Engineer: The target is bacterial D-aminoacyl-tRNA deacylase: MRVLIQRVRSASVSVYGERIGSIGNGALLFVGFTHRDCEKAVTELASKTVNLRIFPDEQGRLQHSLIDVGGEILAVPQFTLYASTNRGRRPDFTHALAPDQASDLFDKFVFALDRVANRPIATGKFGTDMKVNLENDGPFTVMLAREPTD

The starting minibinder is: GQEGKPYKLEYGEYPDGALMVIVTYIAKDEAPVKILEKLVKLLREEGMKLFAMIIVQKNPNYILIVADIYISDRAGRTADEVAELTEKYLDELN

Here is the predicted structure of the unmutated complex.
């Protein structure tokens, strides 16, 4: 399981021209799943995401978490995070969990985020055309990963 | 070939035969969003079952625009045929 964290000044998700989720200062999370990802990975990455110190103090040092700054969270599934490239324009999705198979894990991740952040989590809507807008804060981007074991 | 085109196209297959098509623009405005919305509509009109996520990332000097198009039913086309059709539509729309 992989979580790509982008620090944002704002982010939103729209479906058919209607904004269904919107955040100010906080983080946009792109979330990808691989085969044999388990619920333990979901809960561990949710906790790690909200506690990661990605926000600067007054001296510019990265000292504060999403919880510390009261940052808002928008989470969207990203089915390309497990794509690997050999050459050209054909990425290999062998290790990526397909959207139909990933939706339950994604819902569990959103639930876990809600519990650890103790705040509503903005999300998109599966199976619809989504438009995601963001304004970077920085930029600052980091990826967290919990790979399944045999 | 993608040399000199305003977009980059990438595509790959899932183990179950679903297809991901990824179209990327680095642009000065959001005009590519309408092109990508029209592309999604055209691919559906070809009989494909799909949904898309269009990501618009605003930066100081450019806008990054990415469409992730997940195709669960290719209406009997190979991955390469879908990619060629997508390039054809994108070239017509730009």
């Amino acid at each position: 399981m992989r979580v790509l964290i982008q620090r944002v000044r704002s982010a939103s998700v729209s479906v058919y021209g209607e904004r269904i989720g919107s955040i100010g200062n906080g983080a946009l999370l792109f979330v990808g799943f691989t085969h044999r990802d388990c619920e333990k990975a979901v809960t561990e990455l949710a906790s790690k995401t909200v506690n990661l110190r990605i926000f600067p103090d007054e001296q510019g040092r990265l000292q504060h978490s999403l919880i510390d700054v009261g940052g808002e969270i928008l989470a969207v599934p990203q089915f390309t995070l497990y794509a690997s490239t050999n050459r050209g324009r054909r990425p290999d999705f062998t290790h990526a969990l397909a959207p139909d198979q990933a939706s339950d894990l994604f819902d569990k991740f959103v639930f876990a985020l809600d519990r650890v952040a103790n705040r509503p989590i903005a999300t998109g809507k599966f199976g619809t055309d989504m438009k995601v807008n963001l304004e970077n804060d920085g930029p600052f981007t980091v990826m967290l990963a919990r790979e399944p074991t045999d | 070939g993608q040399e000199g085109k305003p977009y980059k196209l990438e595509y790959g297959e899932y183990p179950d035969g679903a297809l991901m098509v990824i179209v990327t623009y680095i642009a000065k405005d959001e005009a590519p969003v309408k092109i990508l919305e029209k592309l999604v509509k055209l691919l559906r009109e070809e009989g494909m079952k799909l949904f898309a996520m269009i990501i618009v990332q605003k930066n100081p000097n450019y806008i990054l625009i990415v469409a992730d198009i997940y195709i669960s039913d290719r209406a009997g086309r190979t991955a390469d045929e879908v990619a060629e059709l997508t390039e054809k539509y994108l070239d017509e729309l730009n």

Analyst: All structures and binding effects discussed here are computed predictions rather than measurements.

Engineer: The first step is E13K/E87T. Binder E13 only grazes target F93 and T94, and E87, in helix 2, has no steady contact. What happens?

Analyst: Predicted affinity is about the same, so the starting design remains the template, the best design so far. K13 grazes the same residues. Target R90 loses its hydrogen bond with binder Y11 and its salt bridge with binder D80, which suggests that those links are dispensable.

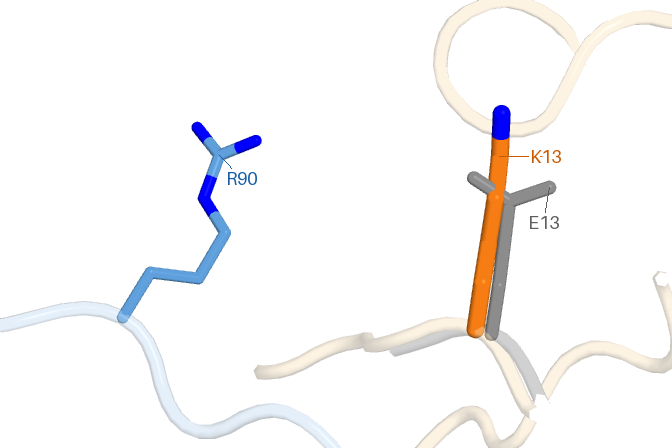
E13K is shown with target R90, with the old side chain gray, the new one orange and the target blue. In every panel, a dashed line is a polar contact in that particular model; the text goes by what most predictions agree on, which may be fewer bonds.

Engineer: What about I55F/Y70N/E87P? Binder I55, on strand 3, rests against target F30, and Y70, on strand 4, against target P99.

Analyst: Predicted affinity falls. F55 adds target V132 and N70 adds target F79, but binder Y11 and Y14 lose their hydrogen bonds to the target. Removing the ring at 70 or putting proline in a helix could be responsible.

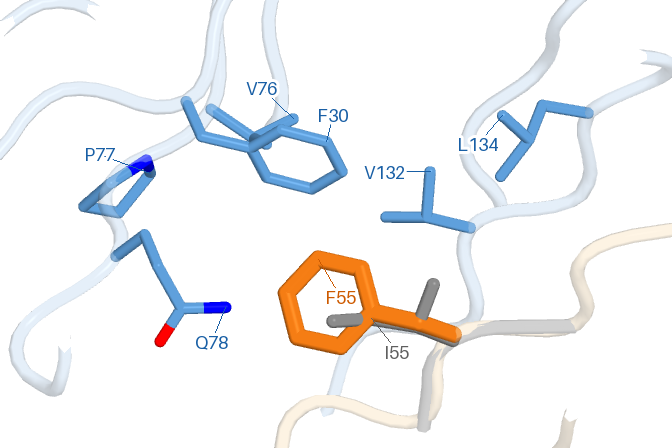
I55F is shown with target F30, V76, V132 and L134.

Engineer: And M20L/Y70W/E87R? Binder M20, on strand 2, lies against target F79, T80 and F93.

Analyst: Predicted affinity is lower. L20 keeps only target F93, while W70 still meets target P99. Binder Y14 and Q57 lose hydrogen bonds too. Branched leucine may lack methionine's reach, though its effect isn't isolated.

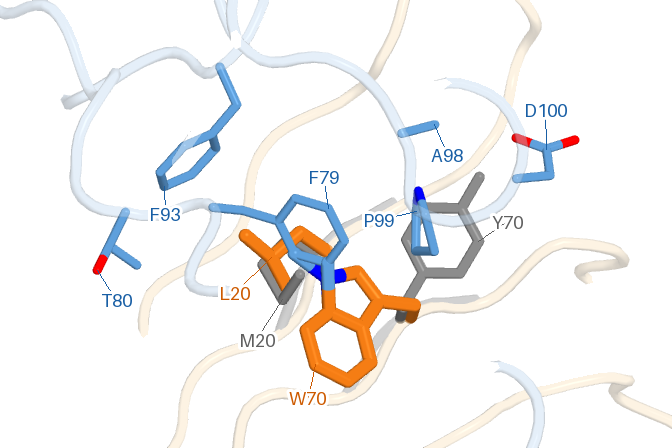
M20L/Y70W is shown with target F79, T80, F93 and P99.

Engineer: I55F/V56I changes neighbours on strand 3. Binder V56 touches target N133 and makes backbone hydrogen bonds with target V132 and L134. How does it fare?

Analyst: Predicted affinity holds level, and the template stays. I56 keeps those contacts. F55 again reaches target V132, while binder M53 shifts from target V76 and V132 toward P77 and F79. The extra bulk seems to rearrange the packing without improving it.

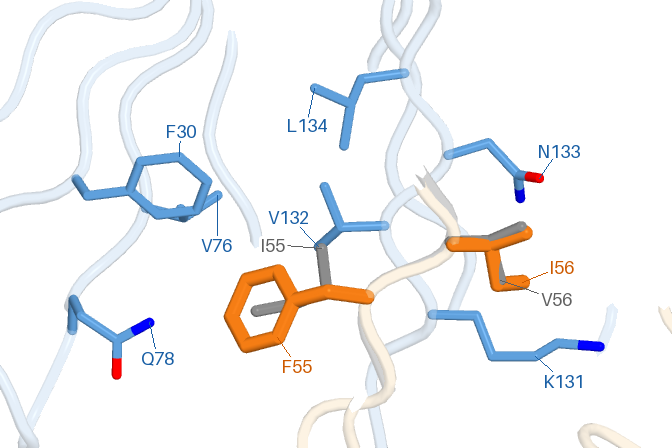
I55F/V56I is shown with target F30, V76 and K131 through L134.

Engineer: What does V56W/Y70M do, at the positions beside target N133 and P99?

Analyst: Predicted affinity falls. W56 keeps the backbone pairing and spreads over target K131, V132 and N133, and M70 still touches P99. Binder Y14 loses its hydrogen bond to the target F79 backbone. Asparagine, tryptophan and methionine at 70 all accompany a fall, so tyrosine may fit best, although each comes with other replacements.

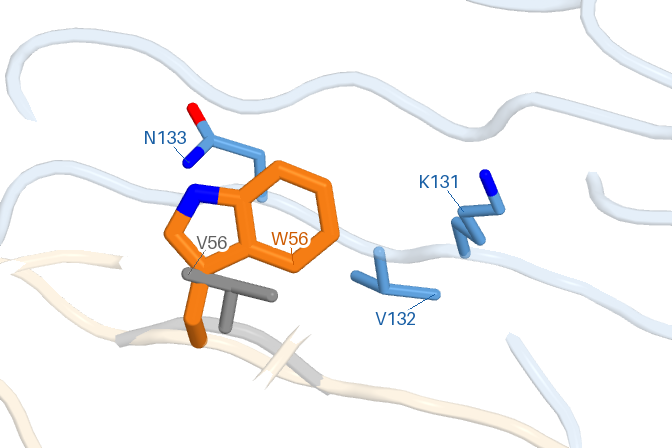
V56W is shown with target K131, V132 and N133.

Engineer: Next is L9Q/Y11W/V33E. On binder strand 1, L9 has no steady contact, while Y11 leans on target R90 and hydrogen-bonds to it. Binder V33, in helix 1, touches target K131.

Analyst: Predicted affinity is essentially unchanged, so none is kept. W11 lies against R90 without the hydrogen bond, and E33 touches K131 without forming a salt bridge. Binder Y14 loses its hydrogen bond here too, so that loss alone probably doesn't explain the earlier falls.

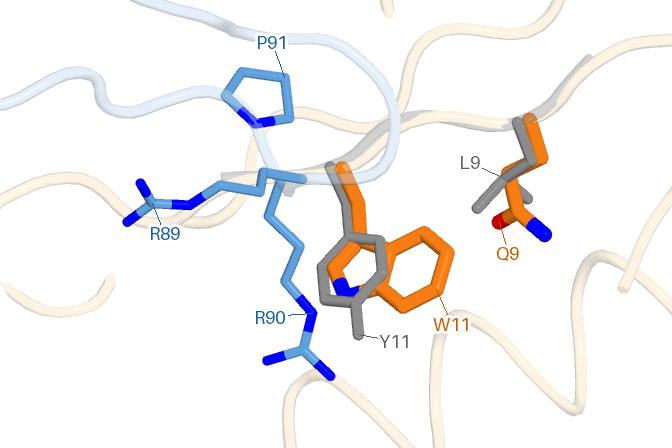
L9Q/Y11W is shown with target R89, R90 and P91.

Engineer: How about V40I/V56I? Binder V40, in helix 1, just brushes target D129, and V56 sits against target N133.

Analyst: Predicted affinity rises, and this becomes the template. Both isoleucines keep the valines' contacts, and binder M53 gains target F30. Slightly larger side chains may settle the binder's packing, but the contacts explain little. V56I brings no gain alongside I55F, so the credit can't be assigned.

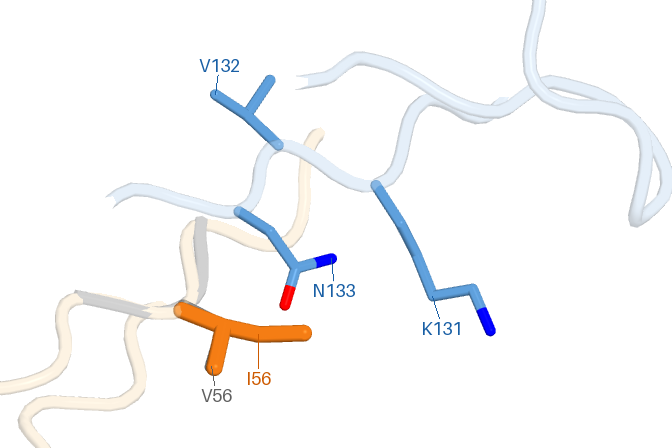
V56I is shown with target K131, V132 and N133.

Engineer: Then comes Y14F/A27P/Q57E. Binder Y14 hydrogen-bonds to the target F79 backbone and touches F93 and A96. Binder A27 is a loop residue with no steady contact. Q57, on strand 3, hydrogen-bonds to target Q6 and touches L134 and N136.

Analyst: Predicted affinity is higher, and all three enter the template. Lacking the hydroxyl, F14 loses the hydrogen bond and rests on target F93. E57 keeps target Q6 and L134 and now hydrogen-bonds to N136. A carboxylate is a good acceptor for that amide, and proline may stiffen the loop, so either could contribute.

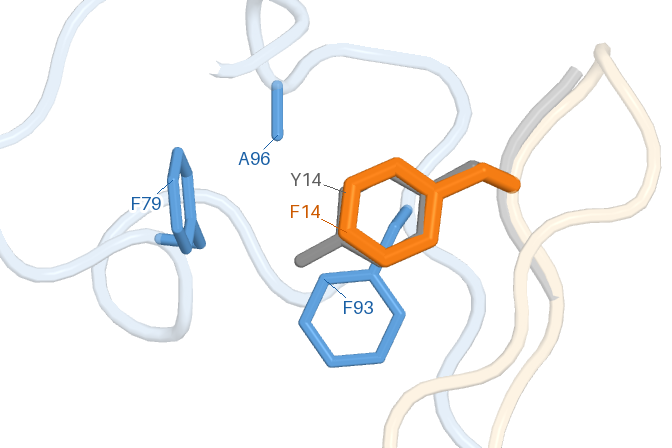
Y14F is shown with target F79, F93 and A96.

Engineer: In Q2N/D16N/L64Q/E92K, binder Q2 and D16 are in loops, L64 is on strand 4 and E92 is in helix 2. None steadily touches the target. What is the result?

Analyst: Predicted affinity rises, and the template takes all four. N16 grazes target A98, binder E10 gains target P91, and binder E57 loses its bond to target Q6. These small shifts don't account for the rise. The binder's less negative charge might matter.

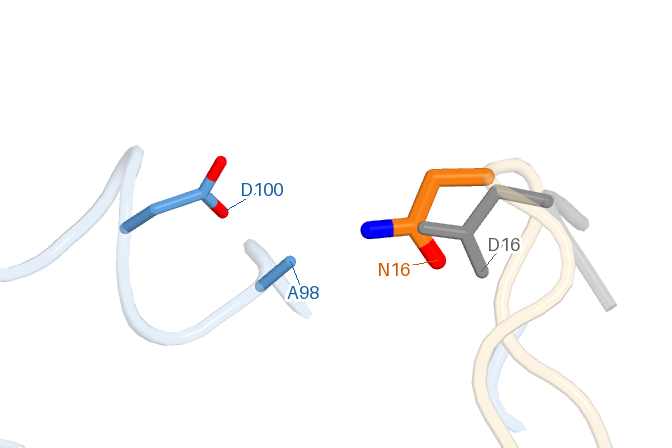
D16N is shown with target A98 and D100.

Engineer: What about F14Y/D68N/R77Y/Y89L? In this template, F14 contacts target F79, F93, A96 and A98. Binder D68, on strand 4, hydrogen-bonds to target Q78, while binder R77 and Y89 have no steady contact.

Analyst: Predicted affinity is comparable, so the template stands. Y14 regains the bond to the F79 backbone but gives up A98, N68 still bonds to Q78, and the other two gain no contact. Apparently either ring serves at 14, and 68 can work without a charge.

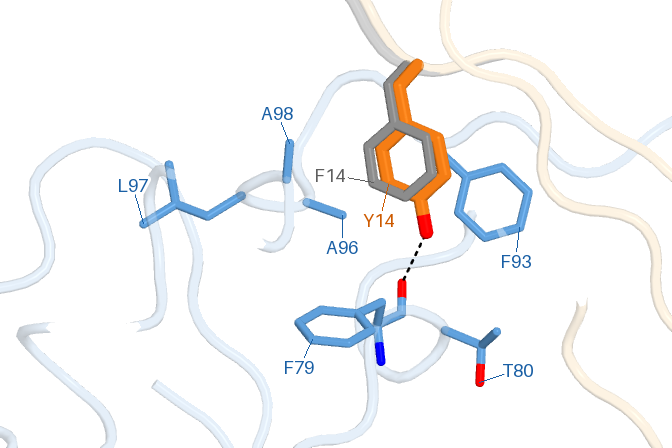
F14Y is shown with target F79, F93, A96 and A98.

Engineer: And E10R/E37A/I56Y/N59Y? Binder E10 touches target P91, and E37, in helix 1, forms a salt bridge with target K131. On strand 3, I56 touches target K131 and N133, and N59 hydrogen-bonds to target N136.

Analyst: There is little change in predicted affinity, and nothing carries forward. R10 adds target R89, Y59 lies on target N136 and P139, and binder E13 pairs with target R90. However, A37 and Y56 let go of K131, and binder positions 57 and 59 lose their hydrogen bonds to N136. Gains and losses plausibly cancel.

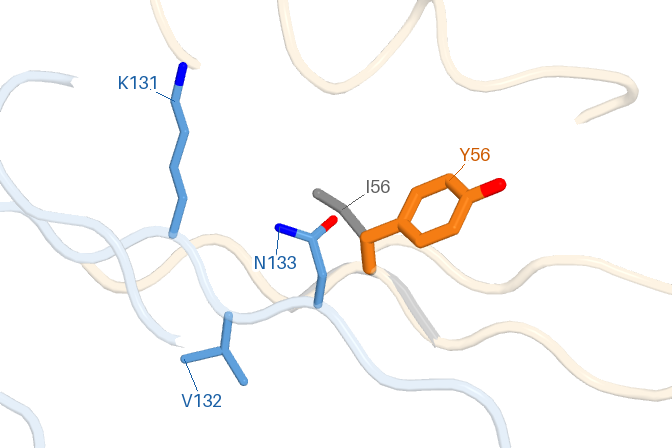
I56Y is shown with target K131, V132 and N133.

Engineer: Next is V33F/L50M/M53A/E57D. Binder V33 grazes target K131, and L50 has no steady contact. M53, on strand 3, nestles against target V76, M130 and V132, while E57 touches target L134 and bonds to N136.

Analyst: Predicted affinity falls sharply. A53 hardly reaches M130, whereas D57 keeps its contacts and F33 rests on K131. The binder's E37 salt bridge and N59 hydrogen bond also vanish. Stripping methionine from a hydrophobic patch is the likeliest cause, though the other replacements may share the cost.

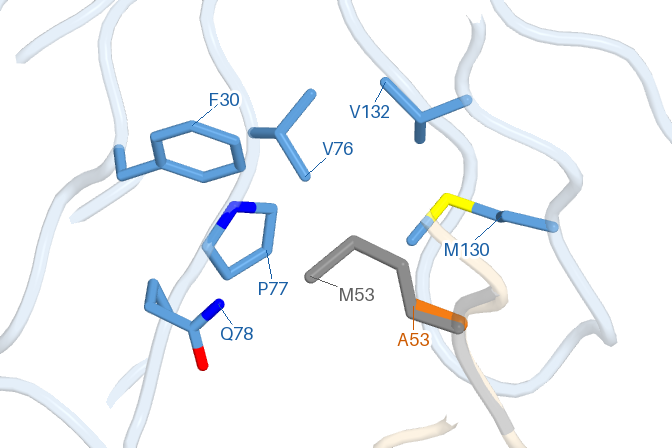
M53A is shown with target F30, V76, M130 and V132.

Engineer: What does E30D/L50Y/E57L/N59K do? Binder E30, in a loop, brushes target N133, and both E57 and N59 hydrogen-bond to target N136.

Analyst: Predicted affinity is far lower. L57 keeps target L134, but neither it nor K59 bonds to N136. D30 has no steady contact, and Y50 grazes target D129. The same hydrogen bonds disappear without a fall in the step containing N59Y, so perhaps their loss is costly when no new contacts compensate.

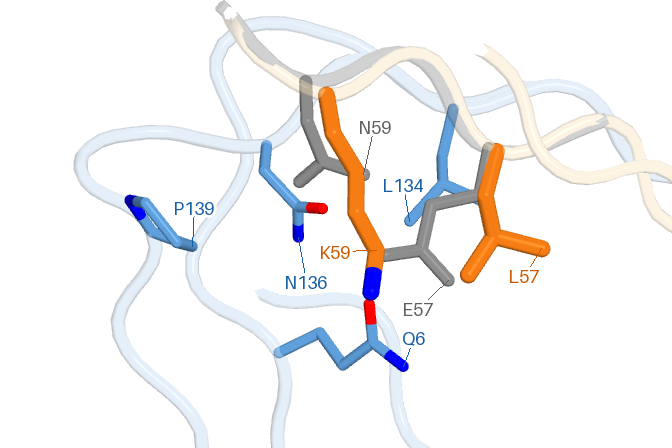
E57L/N59K is shown with target Q6, L134, N136 and P139.

Engineer: How about P15V/A52R/I56M? Binder P15, in a loop, touches target T94. On strand 3, the A52 backbone bonds to target D129 and M130, and the I56 backbone to target V132 and L134.

Analyst: Predicted affinity falls steeply, and the binder can't be placed reliably, so its new contacts are unknown. A long arginine at 52 may crowd the strand pairing, but that is conjecture, and losing the loop proline or the strand-favoring isoleucine could also matter.

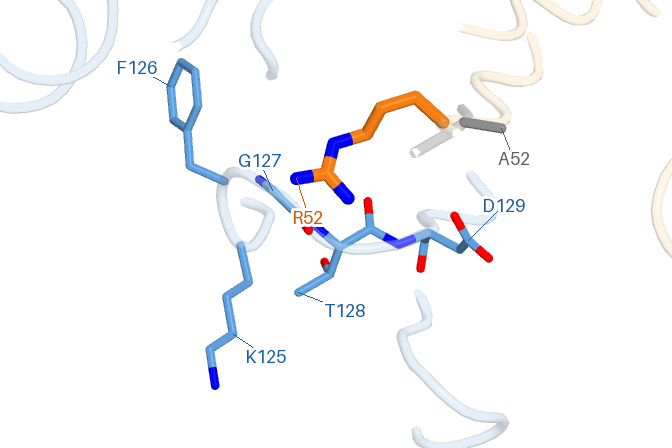
A52R, laid onto the template's pose, is shown with target K125 through D129.

Engineer: And P15S/E37R/I55M/E57K? These binder positions contact target T94, K131, F30 and the L134 and N136 pair, respectively.

Analyst: Predicted affinity is lower. R37 puts a positive charge beside target K131 in place of a salt bridge, and K57 keeps target L134 but loses the N136 bond. S15 only skims target H35, F93 and T94, while M55 still meets F30. The charge reversals are plausible causes, though neither is isolated.

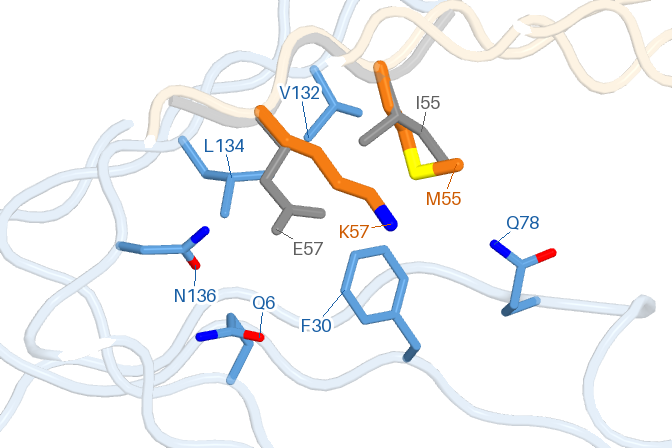
I55M/E57K is shown with target Q6, F30, L134 and N136.

Engineer: Which design is best overall?

Analyst: The template carrying V40I/V56I, Y14F/A27P/Q57E and Q2N/D16N/L64Q/E92K. Its predicted affinity is far higher than the starting design's, and its interface is modelled with confidence.

Its sequence is: GNEGKPYKLEYGEFPNGALMVIVTYIPKDEAPVKILEKLIKLLREEGMKLFAMIIIEKNPNYIQIVADIYISDRAGRTADEVAELTEKYLDKLN

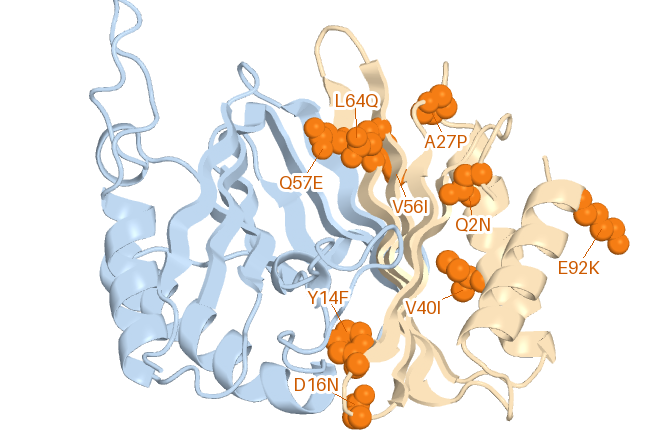
The final complex is shown with the target pale blue, the binder pale orange and the side chains changed from the start as orange spheres.

Engineer: What does this target want from a binder?

Analyst: The predictions favor a strand, binder residues 52 to 58, whose backbone pairs along target D129 to N136. Side-chain preferences are inferences, since the replacements come in groups. On that strand they point to a small residue at 52, a long hydrophobic one at 53 for target V76, M130 and V132, and isoleucines at 55 and 56. Glutamate at 57 and asparagine at 59 supply hydrogen bonds to target N136.

Beside the strand, they favor phenylalanine or tyrosine at binder 14 and methionine at 20 against target F79 and F93, with tyrosine at 70 against target P99. Binder E37 and R44 complement the charges of target K131 and D129, although R44 is never varied. Contacts with target R90 look more forgiving.

The predictions argue against shrinking binder 53, crowding 52, replacing P15, M20 or Y70, placing a positive charge beside target K131, and giving up the bonds to target N136 with nothing in return.